Target, a chalcone isomerase domain-containing protein from unclassified Xanthomonadaceae: MKNRITSITLTALLAVSANCHAQAQQIPTSQRQANAQLALSFDGKRYLHRYSKNGQHEFTPAGQEDLQRWQEMMTLVVNQDFDTEKTRRWAEAMAAGYKERGMLIQADQPPGGEYRMLGVLGAPGVIEVNFVRVMPYGSAAMAVMVQRRFYGEDGRQMADWVRDNTPRISGLLVDWQPPSQSAVAALPESP

Starting binder, a nanobody: QVQLVESGGGLVQAGGSLRLSCAASGSIGALNTMGWYRQAPGKQRELVAAINVLDEIEYADSVKGRFTISRDNAKNTVYLQMNSLKPGDTAVYYCNLRVKTYYSKTNYWGQGTQVTVSS

This is the structural model for those sequences.
């Protein structure tokens, strides 16, 4: 467990999720079975659903089904009943966690109650780059995370990638549109 | 085990230049910051310059414009070019490596190299 880095580390930084509901609205089981399972589109790739639990939803492209060894992920974290103050504290705790446990490269607070950051976390044999956008999501708040992993002991590949791709990825994330709450609520819970 | 090997110190006249080098050996982790601190007699050790794996740089105000830090990630080596040296730059210069993982923070220090700037 200690040698594994997952998107769970961002969630574990801090959530005020103790009062969080798993979903704001329940969708009947038959309706969930009939709907096509949500997939995300980003940067010309389709991200397929792999895992959901306690408001955290993980998606990877085809061929990256192993959640212990992936290169590209999108994670959605939905916290129910998050007002403006709870959302701010959540985003600030994430930024503080990146600063404390890794590197906080960028942080921005545009109008509209959004928070954006670029953070990097490391462990033996792996480094993870995280582009994060925290936003209002109805009565909830959503964090969308575009994540890239680099395996090995050398940070050069990660550093080159970050320099080459940060403006493009950040720009795409700003324009990304979240799925509907009902589409997210229909995702199957993982065991 | 990480070891830091410093070189390049010495005696120089005011207005002169020196270039310090520090090579890190062993596995230093992918998320690291290398840099230089200095300590003059009777003073606390202070940051001079630091550079992380993404080439983000911090300088002490007293050296901005005169000192330049750089790194060679392939060799895990950090350099400090010190120009327009002043007697106040006289100190022992220590190489520093900081490694962060999600679980731990570790600092490694070199043994120090003397820089002496004469009037």
């Amino acid at each position: 467990m200690k040698n594994r880095i997952t998107s769970i580390t961002l969630t574990a930084l801090l959530a005020v999720s103790a009062n969080c509901h798993a979903q704001a609205q329940q969708i009947p089981t038959s309706q969930r079975q009939a709907n096509a399972q949500l997939a995300l589109s980003f940067d010309g790739k389709r991200y397929l659903h792999r895992y959901s639990k306690n408001g955290q939803h993980e998606f990877t492209p085809a061929g990256q089904e192993d959640l212990q060894r992936w290169q590209e992920m999108m994670t959605l974290v939905v916290n129910q009943d998050f007002d403006t103050e709870k959302t701010r504290r959540w985003a600030e705790a994430m930024a503080a966690g990146y600063k404390e446990r890794g590197m906080l490269i960028q942080a921005d607070q545009p109008p509209g109650g959004e928070y954006r950051m670029l953070g990097v976390l490391g462990a033996p044999g792996v480094i993870e780059v995280n582009f994060v956008r925290v936003m209002p999501y109805g009565s909830a708040a959503m964090a969308v995370m575009v994540q890239r992993r680099f395996y090995g002991e050398d940070g050069r590949q990660m550093a080159d990638w970050v320099r080459d791709n940060t403006p493009r990825i950040s720009g795409l994330l700003v324009d990304w549109q979240p799925p509907s709450q009902s589409a997210v609520a229909a995702l199957p819970e993982s065991p | 085990q990480v070891q830091l090997v410093e070189s390049g110190g010495g005696l120089v006249q005011a207005g002169g230049s020196l270039r310090l080098s520090c090579a890190a050996s062993g596995s230093i982790g992918a998320l690291n910051t290398m840099g230089w601190y200095r300590q003059a007699p009777g003073k606390q050790r202070e940051l001079v310059a630091a550079i992380n794996v993404l080439d983000e740089i911090e300088y002490a105000d007293s050296v901005k414009g005169r000192f330049t830090i750089s790194r060679d990630n392939a060799k895990n080596t950090v350099y400090l070019q010190m120009n327009s040296l002043k007697p106040g730059d006289t100190a022992v210069y220590y190489c520093n490596l900081r490694v962060k993982t999600y679980y731990s923070k570790t600092n490694y220090w070199g043994q120090g190299t003397q820089v002496t700037v004469s009037s």

The site centres on target strand residues M103 to I105 and V120 to A123, bordered by helices carrying L10 and L13, K99 to R101, and G155 to V162. Numbering is sequential along each chain, and mutated positions always belong to the binder. All structures and outcomes here are computed predictions, untested by experiment. Each mutant is made from the working design, the best so far, and compared with it.

## Positions 29, 103 and 105

Binder G29 and Y103 only graze the target, while K105 forms a salt bridge with target E100. What follows from G to N at position 29, Y to R at position 103 and K to G at position 105?

Greatly reduced binding is predicted. N29 remains peripheral, and neither R103 nor G105 holds a steady contact. No single mutation can be blamed.

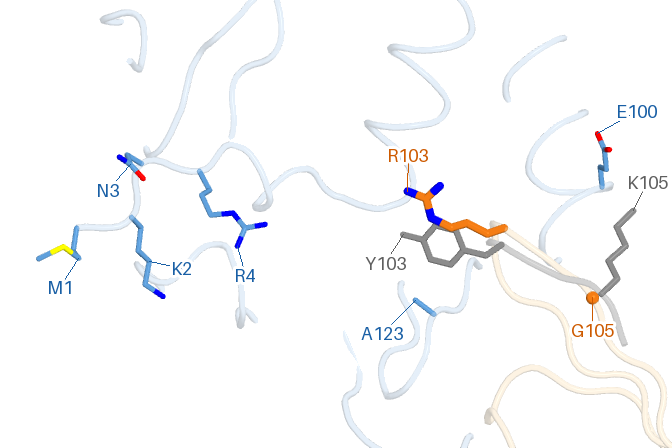
Y to R at position 103 and K to G at position 105 near target E100 and A123, with old side chains gray, new ones orange and target residues blue. Here and below, any dashes link polar atoms that lie close in one sampled model; the text follows the consensus of the predictions, so the two can differ.

## Positions 31, 54 and 102

Binder L31 and L54 rest on the target strands, and Y102 on target T9, L13, R101 and L121. With L to I at position 31, L to V at position 54 and Y to N at position 102, would binding remain the same?

No, it is predicted to decrease. I31 loses target I127, V54 loses target M158 and V162, and N102 keeps only a backbone hydrogen bond. Thinner packing probably explains it.

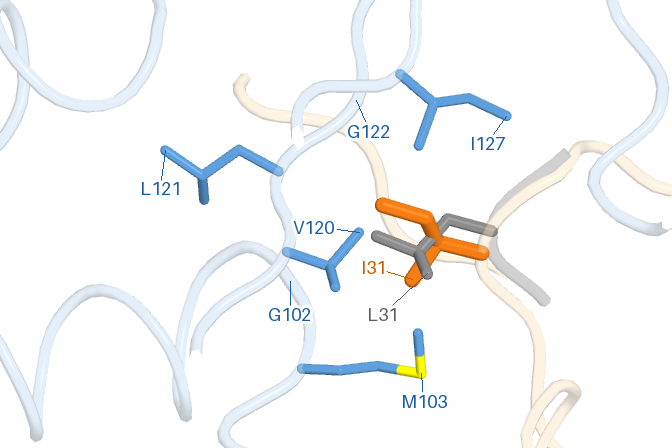
L to I at position 31, beside target M103, V120, L121 and I127.

## Glutamate at 102

Besides packing, binder Y102 hydrogen bonds through its backbone to target R101 and G122. Would Y to E at position 102 make the binder better?

Probably not; it looks worse. Only the bond to G122 survives. A carboxylate likely suits the nearby target leucines poorly.

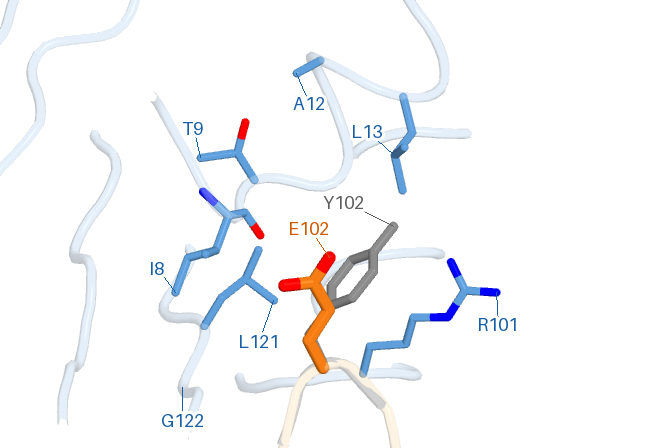
Y to E at position 102, beside target L13, R101 and L121.

## Asparagine at 102

True or false: Y to N at position 102 alone, removing the ring from target L13 and L121, changes binding very little?

False; predicted binding deteriorates sharply. N102 touches target L10 and keeps the G122 bond, but seems too small and polar to replace the ring. The contacts do not explain why the earlier triple mutant containing it suffers less.

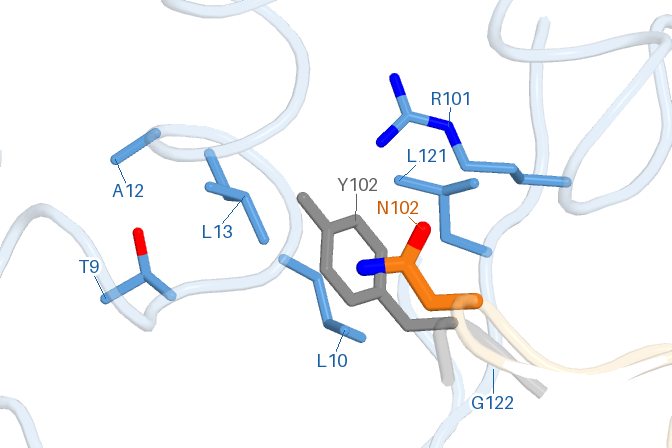
Y to N at position 102, beside target L10, L13 and G122.

## Phenylalanine at 103

Binder Y103 only brushes target N3, R4 and A123. What does Y to F at position 103 do to binding?

Predicted binding is essentially unaltered. F103 merely grazes target R101, suggesting that the hydroxyl contributes little.

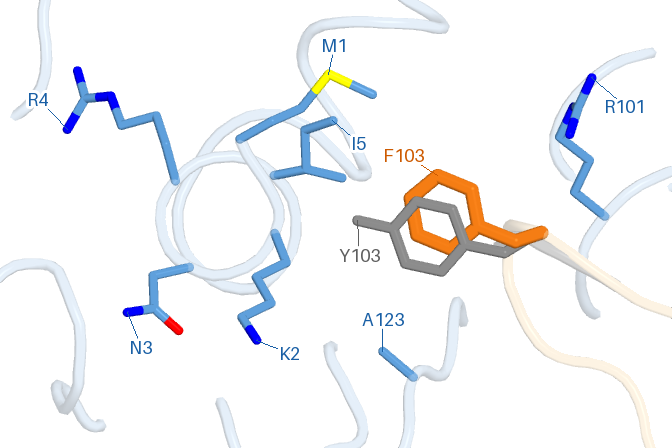
Y to F at position 103, with target N3, R4, R101 and A123.

## Arginine at 31

Binder L31, in CDR1, nestles among target G102, M103, V120, L121 and I127. If L to R at position 31 were the only difference, would binding remain the same?

No, it is predicted to fall steeply. R31 cannot be placed reliably, so its contacts are unknown. This hydrophobic patch probably resists a buried charge.

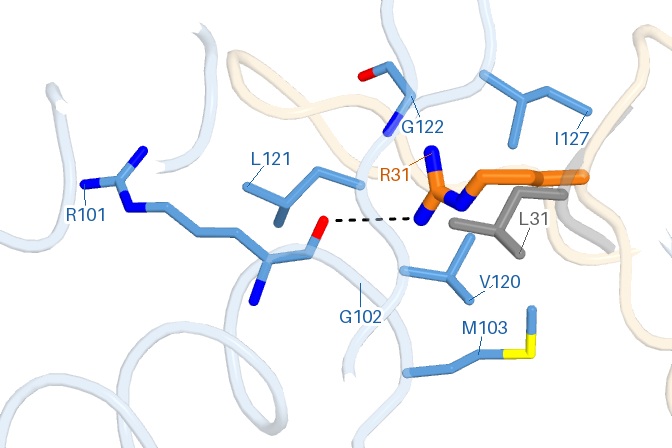
L to R at position 31, with target M103, V120, L121 and I127.

## Leucine at 55

Binder D55 forms a salt bridge with target R163. Would D to L at position 55 improve the binder?

Probably not; it looks unchanged. L55 finds no lasting partner, so the bridge appears dispensable.

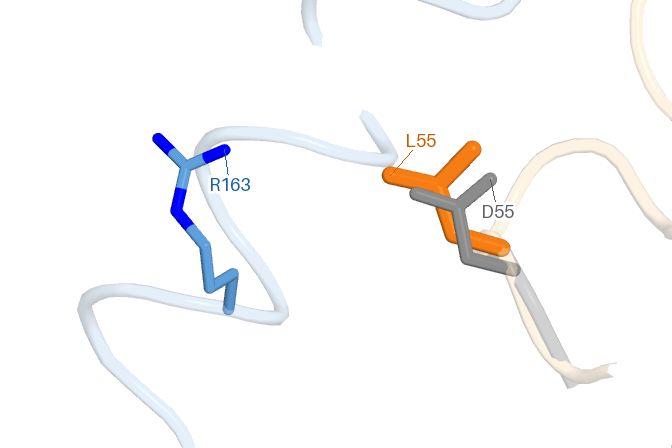
D to L at position 55, near target R163.

## Phenylalanine at 54

Binder L54, in CDR2, lies against target I105, M158, A159 and V162. True or false: L to F at position 54 changes binding very little?

False; predicted binding improves, and this becomes the working design. F54 keeps those partners and adds target M103 and V120. The larger ring likely fills the hydrophobic space between strands and helix more completely.

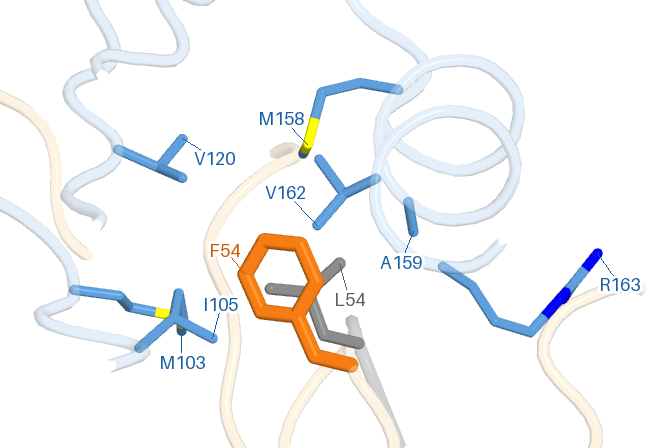
L to F at position 54, among target M103, I105, V120, M158 and V162.

## Glutamate at 105

Binder K105 pairs with target E100. What is the consequence of reversing its charge, with K to E at position 105?

Computed binding stays about level, and the mutation is not kept. E105 has no stable contact. The lost salt bridge may be worth little because water competes for both charges.

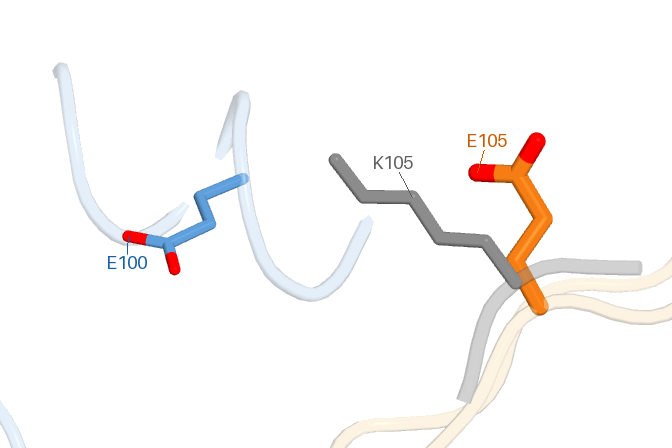
K to E at position 105, near target E100.

## Phenylalanine at 52

Binder N52 sits against target M103. If N to F at position 52 were the only change, would binding hold steady?

No, it is expected to drop greatly. F52 makes no lasting target contact, and new CDR1 hydrogen bonds to target E153 do not compensate. The ring may be too bulky for the space asparagine occupies.

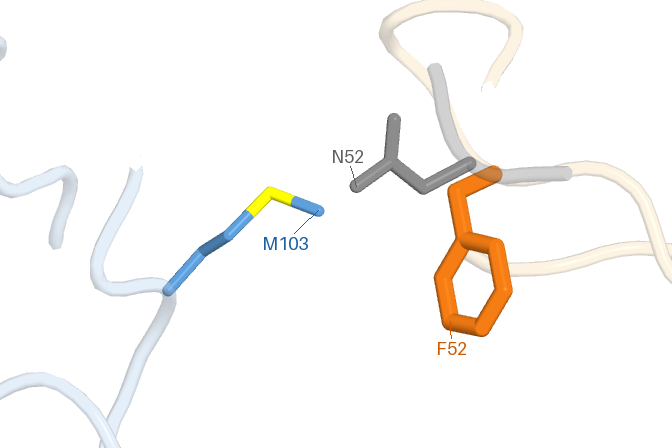
N to F at position 52, near target M103.

## Isoleucine at 53

In the working design, V53 just skims target M103, G155 and A159. Would V to I at position 53 make the binder better?

Probably, yes, and the mutation is carried forward. I53 settles against target G155 and A159. These small helix residues plausibly leave room that the extra carbon fills.

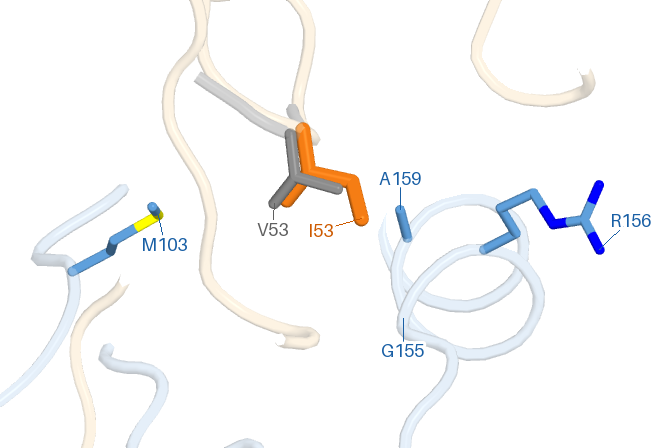
V to I at position 53, beside target G155 and A159.

## Glycine at 102

Binder Y102 still leans on target L13, R101 and L121. True or false: Y to G at position 102 hardly affects binding?

False; modelled binding deteriorates. The backbone bond to target G122 persists, but the side-chain packing vanishes. Binder T101 and Y103 gain contacts, apparently too little to replace it.

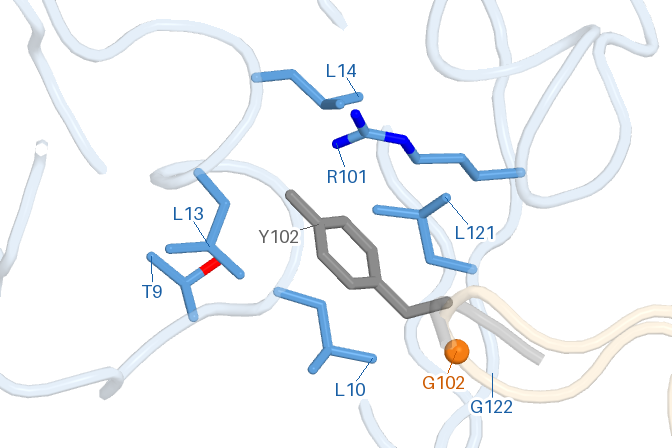
Y to G at position 102, beside target L13, R101, L121 and G122.

## Positions 29, 102 and 103

Binder G29 and Y103 lie at the fringe, while Y102 covers target L13 and L121. What results from G to N at position 29, Y to S at position 102 and Y to K at position 103?

Much weaker binding is predicted. S102 keeps the backbone bonds without the packing, N29 barely reaches the target, and K103 has no steady partner. Losing the ring probably contributes, though its effect is not isolated here.

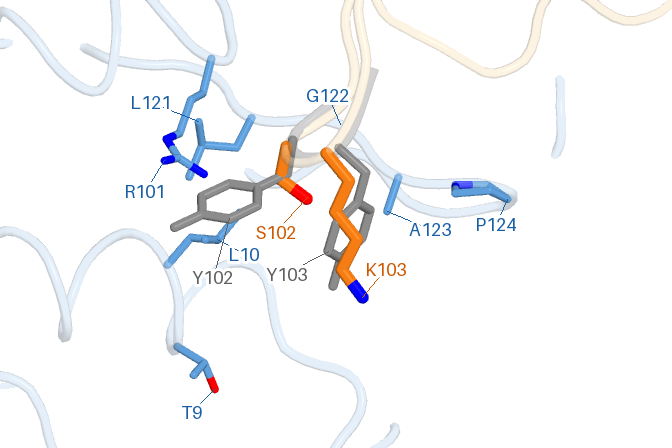
Y to S at position 102 and Y to K at position 103, near target R101, L121 and A123.

## Positions 56, 100 and 102

Binder E56 grazes target I105, K100 hydrogen bonds to the target backbone at K99 and G102, and Y102 covers target L13 and L121. With E to M at position 56, K to T at position 100 and Y to M at position 102, would binding remain the same?

No, it is predicted to increase, and all three mutations enter the working design. M56 packs against target I105, and T100 rests on target G102 without lysine's hydrogen bonds. M102 contacts target L10, L13 and L121 while pairing its backbone with R101 and G122.

Elsewhere, the binder backbone gains bonds to target E153 and R156, and the salt bridge to E100 is lost. Better nonpolar packing may help, but this mutant cannot apportion the credit.

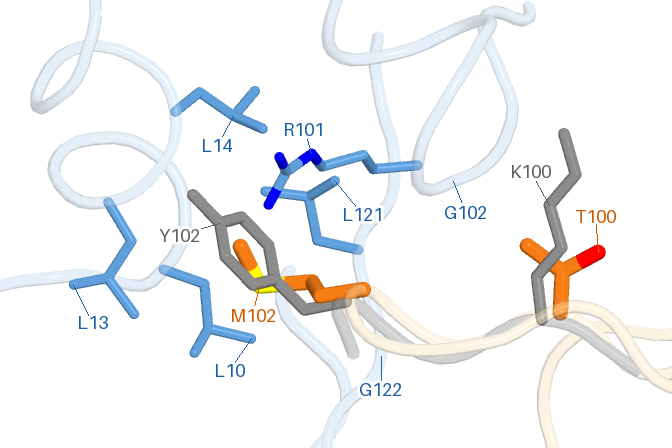
Y to M at position 102 and K to T at position 100, near target L10, L13, G102 and L121.

## Tyrosine at 102

Binder M102 now touches target L10, L13 and L121. Would M to Y at position 102 make the binder better?

Probably not; it looks unchanged, and methionine stays. Y102 packs against target R101 and L121 and retains backbone bonds. Either large, mostly nonpolar residue seems to serve, so the preceding gain likely comes from position 56, position 100 or both.

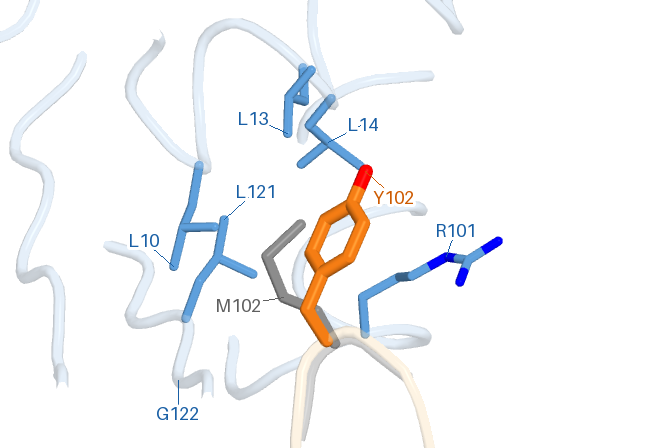
M to Y at position 102, beside target L10, L13, R101 and L121.

## Arginine at 30

Binder A30 touches target I127 and shares a backbone hydrogen bond with target E153. True or false: A to R at position 30 changes binding very little?

False; predicted binding weakens. R30 spreads across the target loops and bonds to the backbone of A123 and G152, but the E153 bond disappears, as does binder N73's bond to target R156. Accommodating arginine may cost more than its added contacts repay.

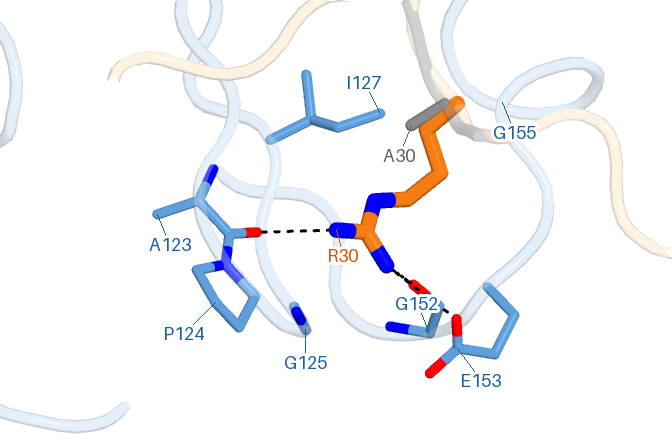
A to R at position 30, among target A123, I127, G152 and E153.

## Positions 31, 56 and 100

Binder L31 contacts target M103, V120 and L121, M56 meets target I105, and T100 meets target G102. What follows from L to M at position 31, M to F at position 56 and T to G at position 100?

Markedly reduced binding is predicted. M31 trades target L121 for I127, F56 adds target L104 and Q106, and G100 loses contact. Binder A30 also gives up its bond to target E153. The combination may shift the loops, with no one mutation shown to be responsible.

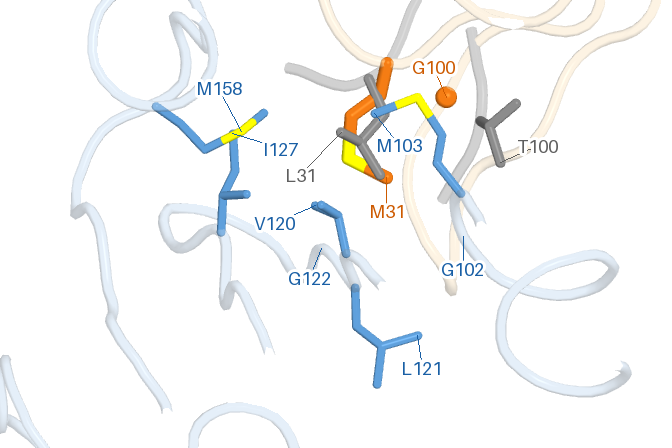
L to M at position 31 and T to G at position 100, near target G102, M103, L121 and I127.

## What does this target want from a binder?

The best design overall carries I53, F54, M56, T100 and M102, and is predicted to bind far better than the start: QVQLVESGGGLVQAGGSLRLSCAASGSIGALNTMGWYRQAPGKQRELVAAINIFDMIEYADSVKGRFTISRDNAKNTVYLQMNSLKPGDTAVYYCNLRVTTMYSKTNYWGQGTQVTVSS

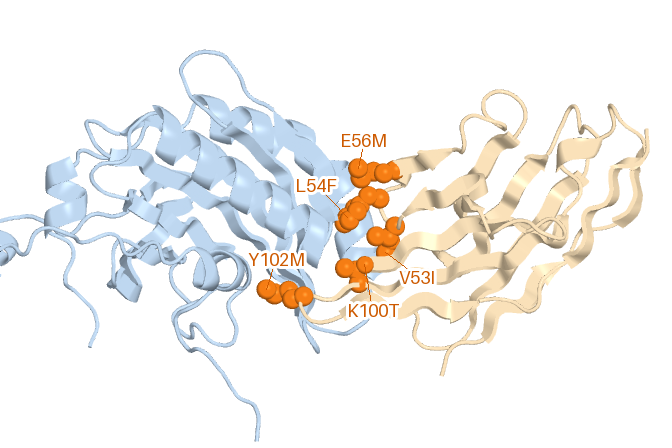
The final complex, with the target pale blue, the binder pale orange and side chains that differ from the start as orange spheres.

The predictions favor closely fitted hydrophobic side chains: leucine at position 31 on the target strands, isoleucine at 53 against the helix, and phenylalanine at 54 between them. At 102 they favor methionine or tyrosine, which add packing on target L121 to a backbone bond with G122. Binder M56 and T100 are supported only as a pair.

The salt bridges from binder positions 55 and 105 appear optional, as does the hydroxyl at 103. The predictions argue against arginine at 30 or 31, a bulky ring at 52, and small or acidic residues at 102.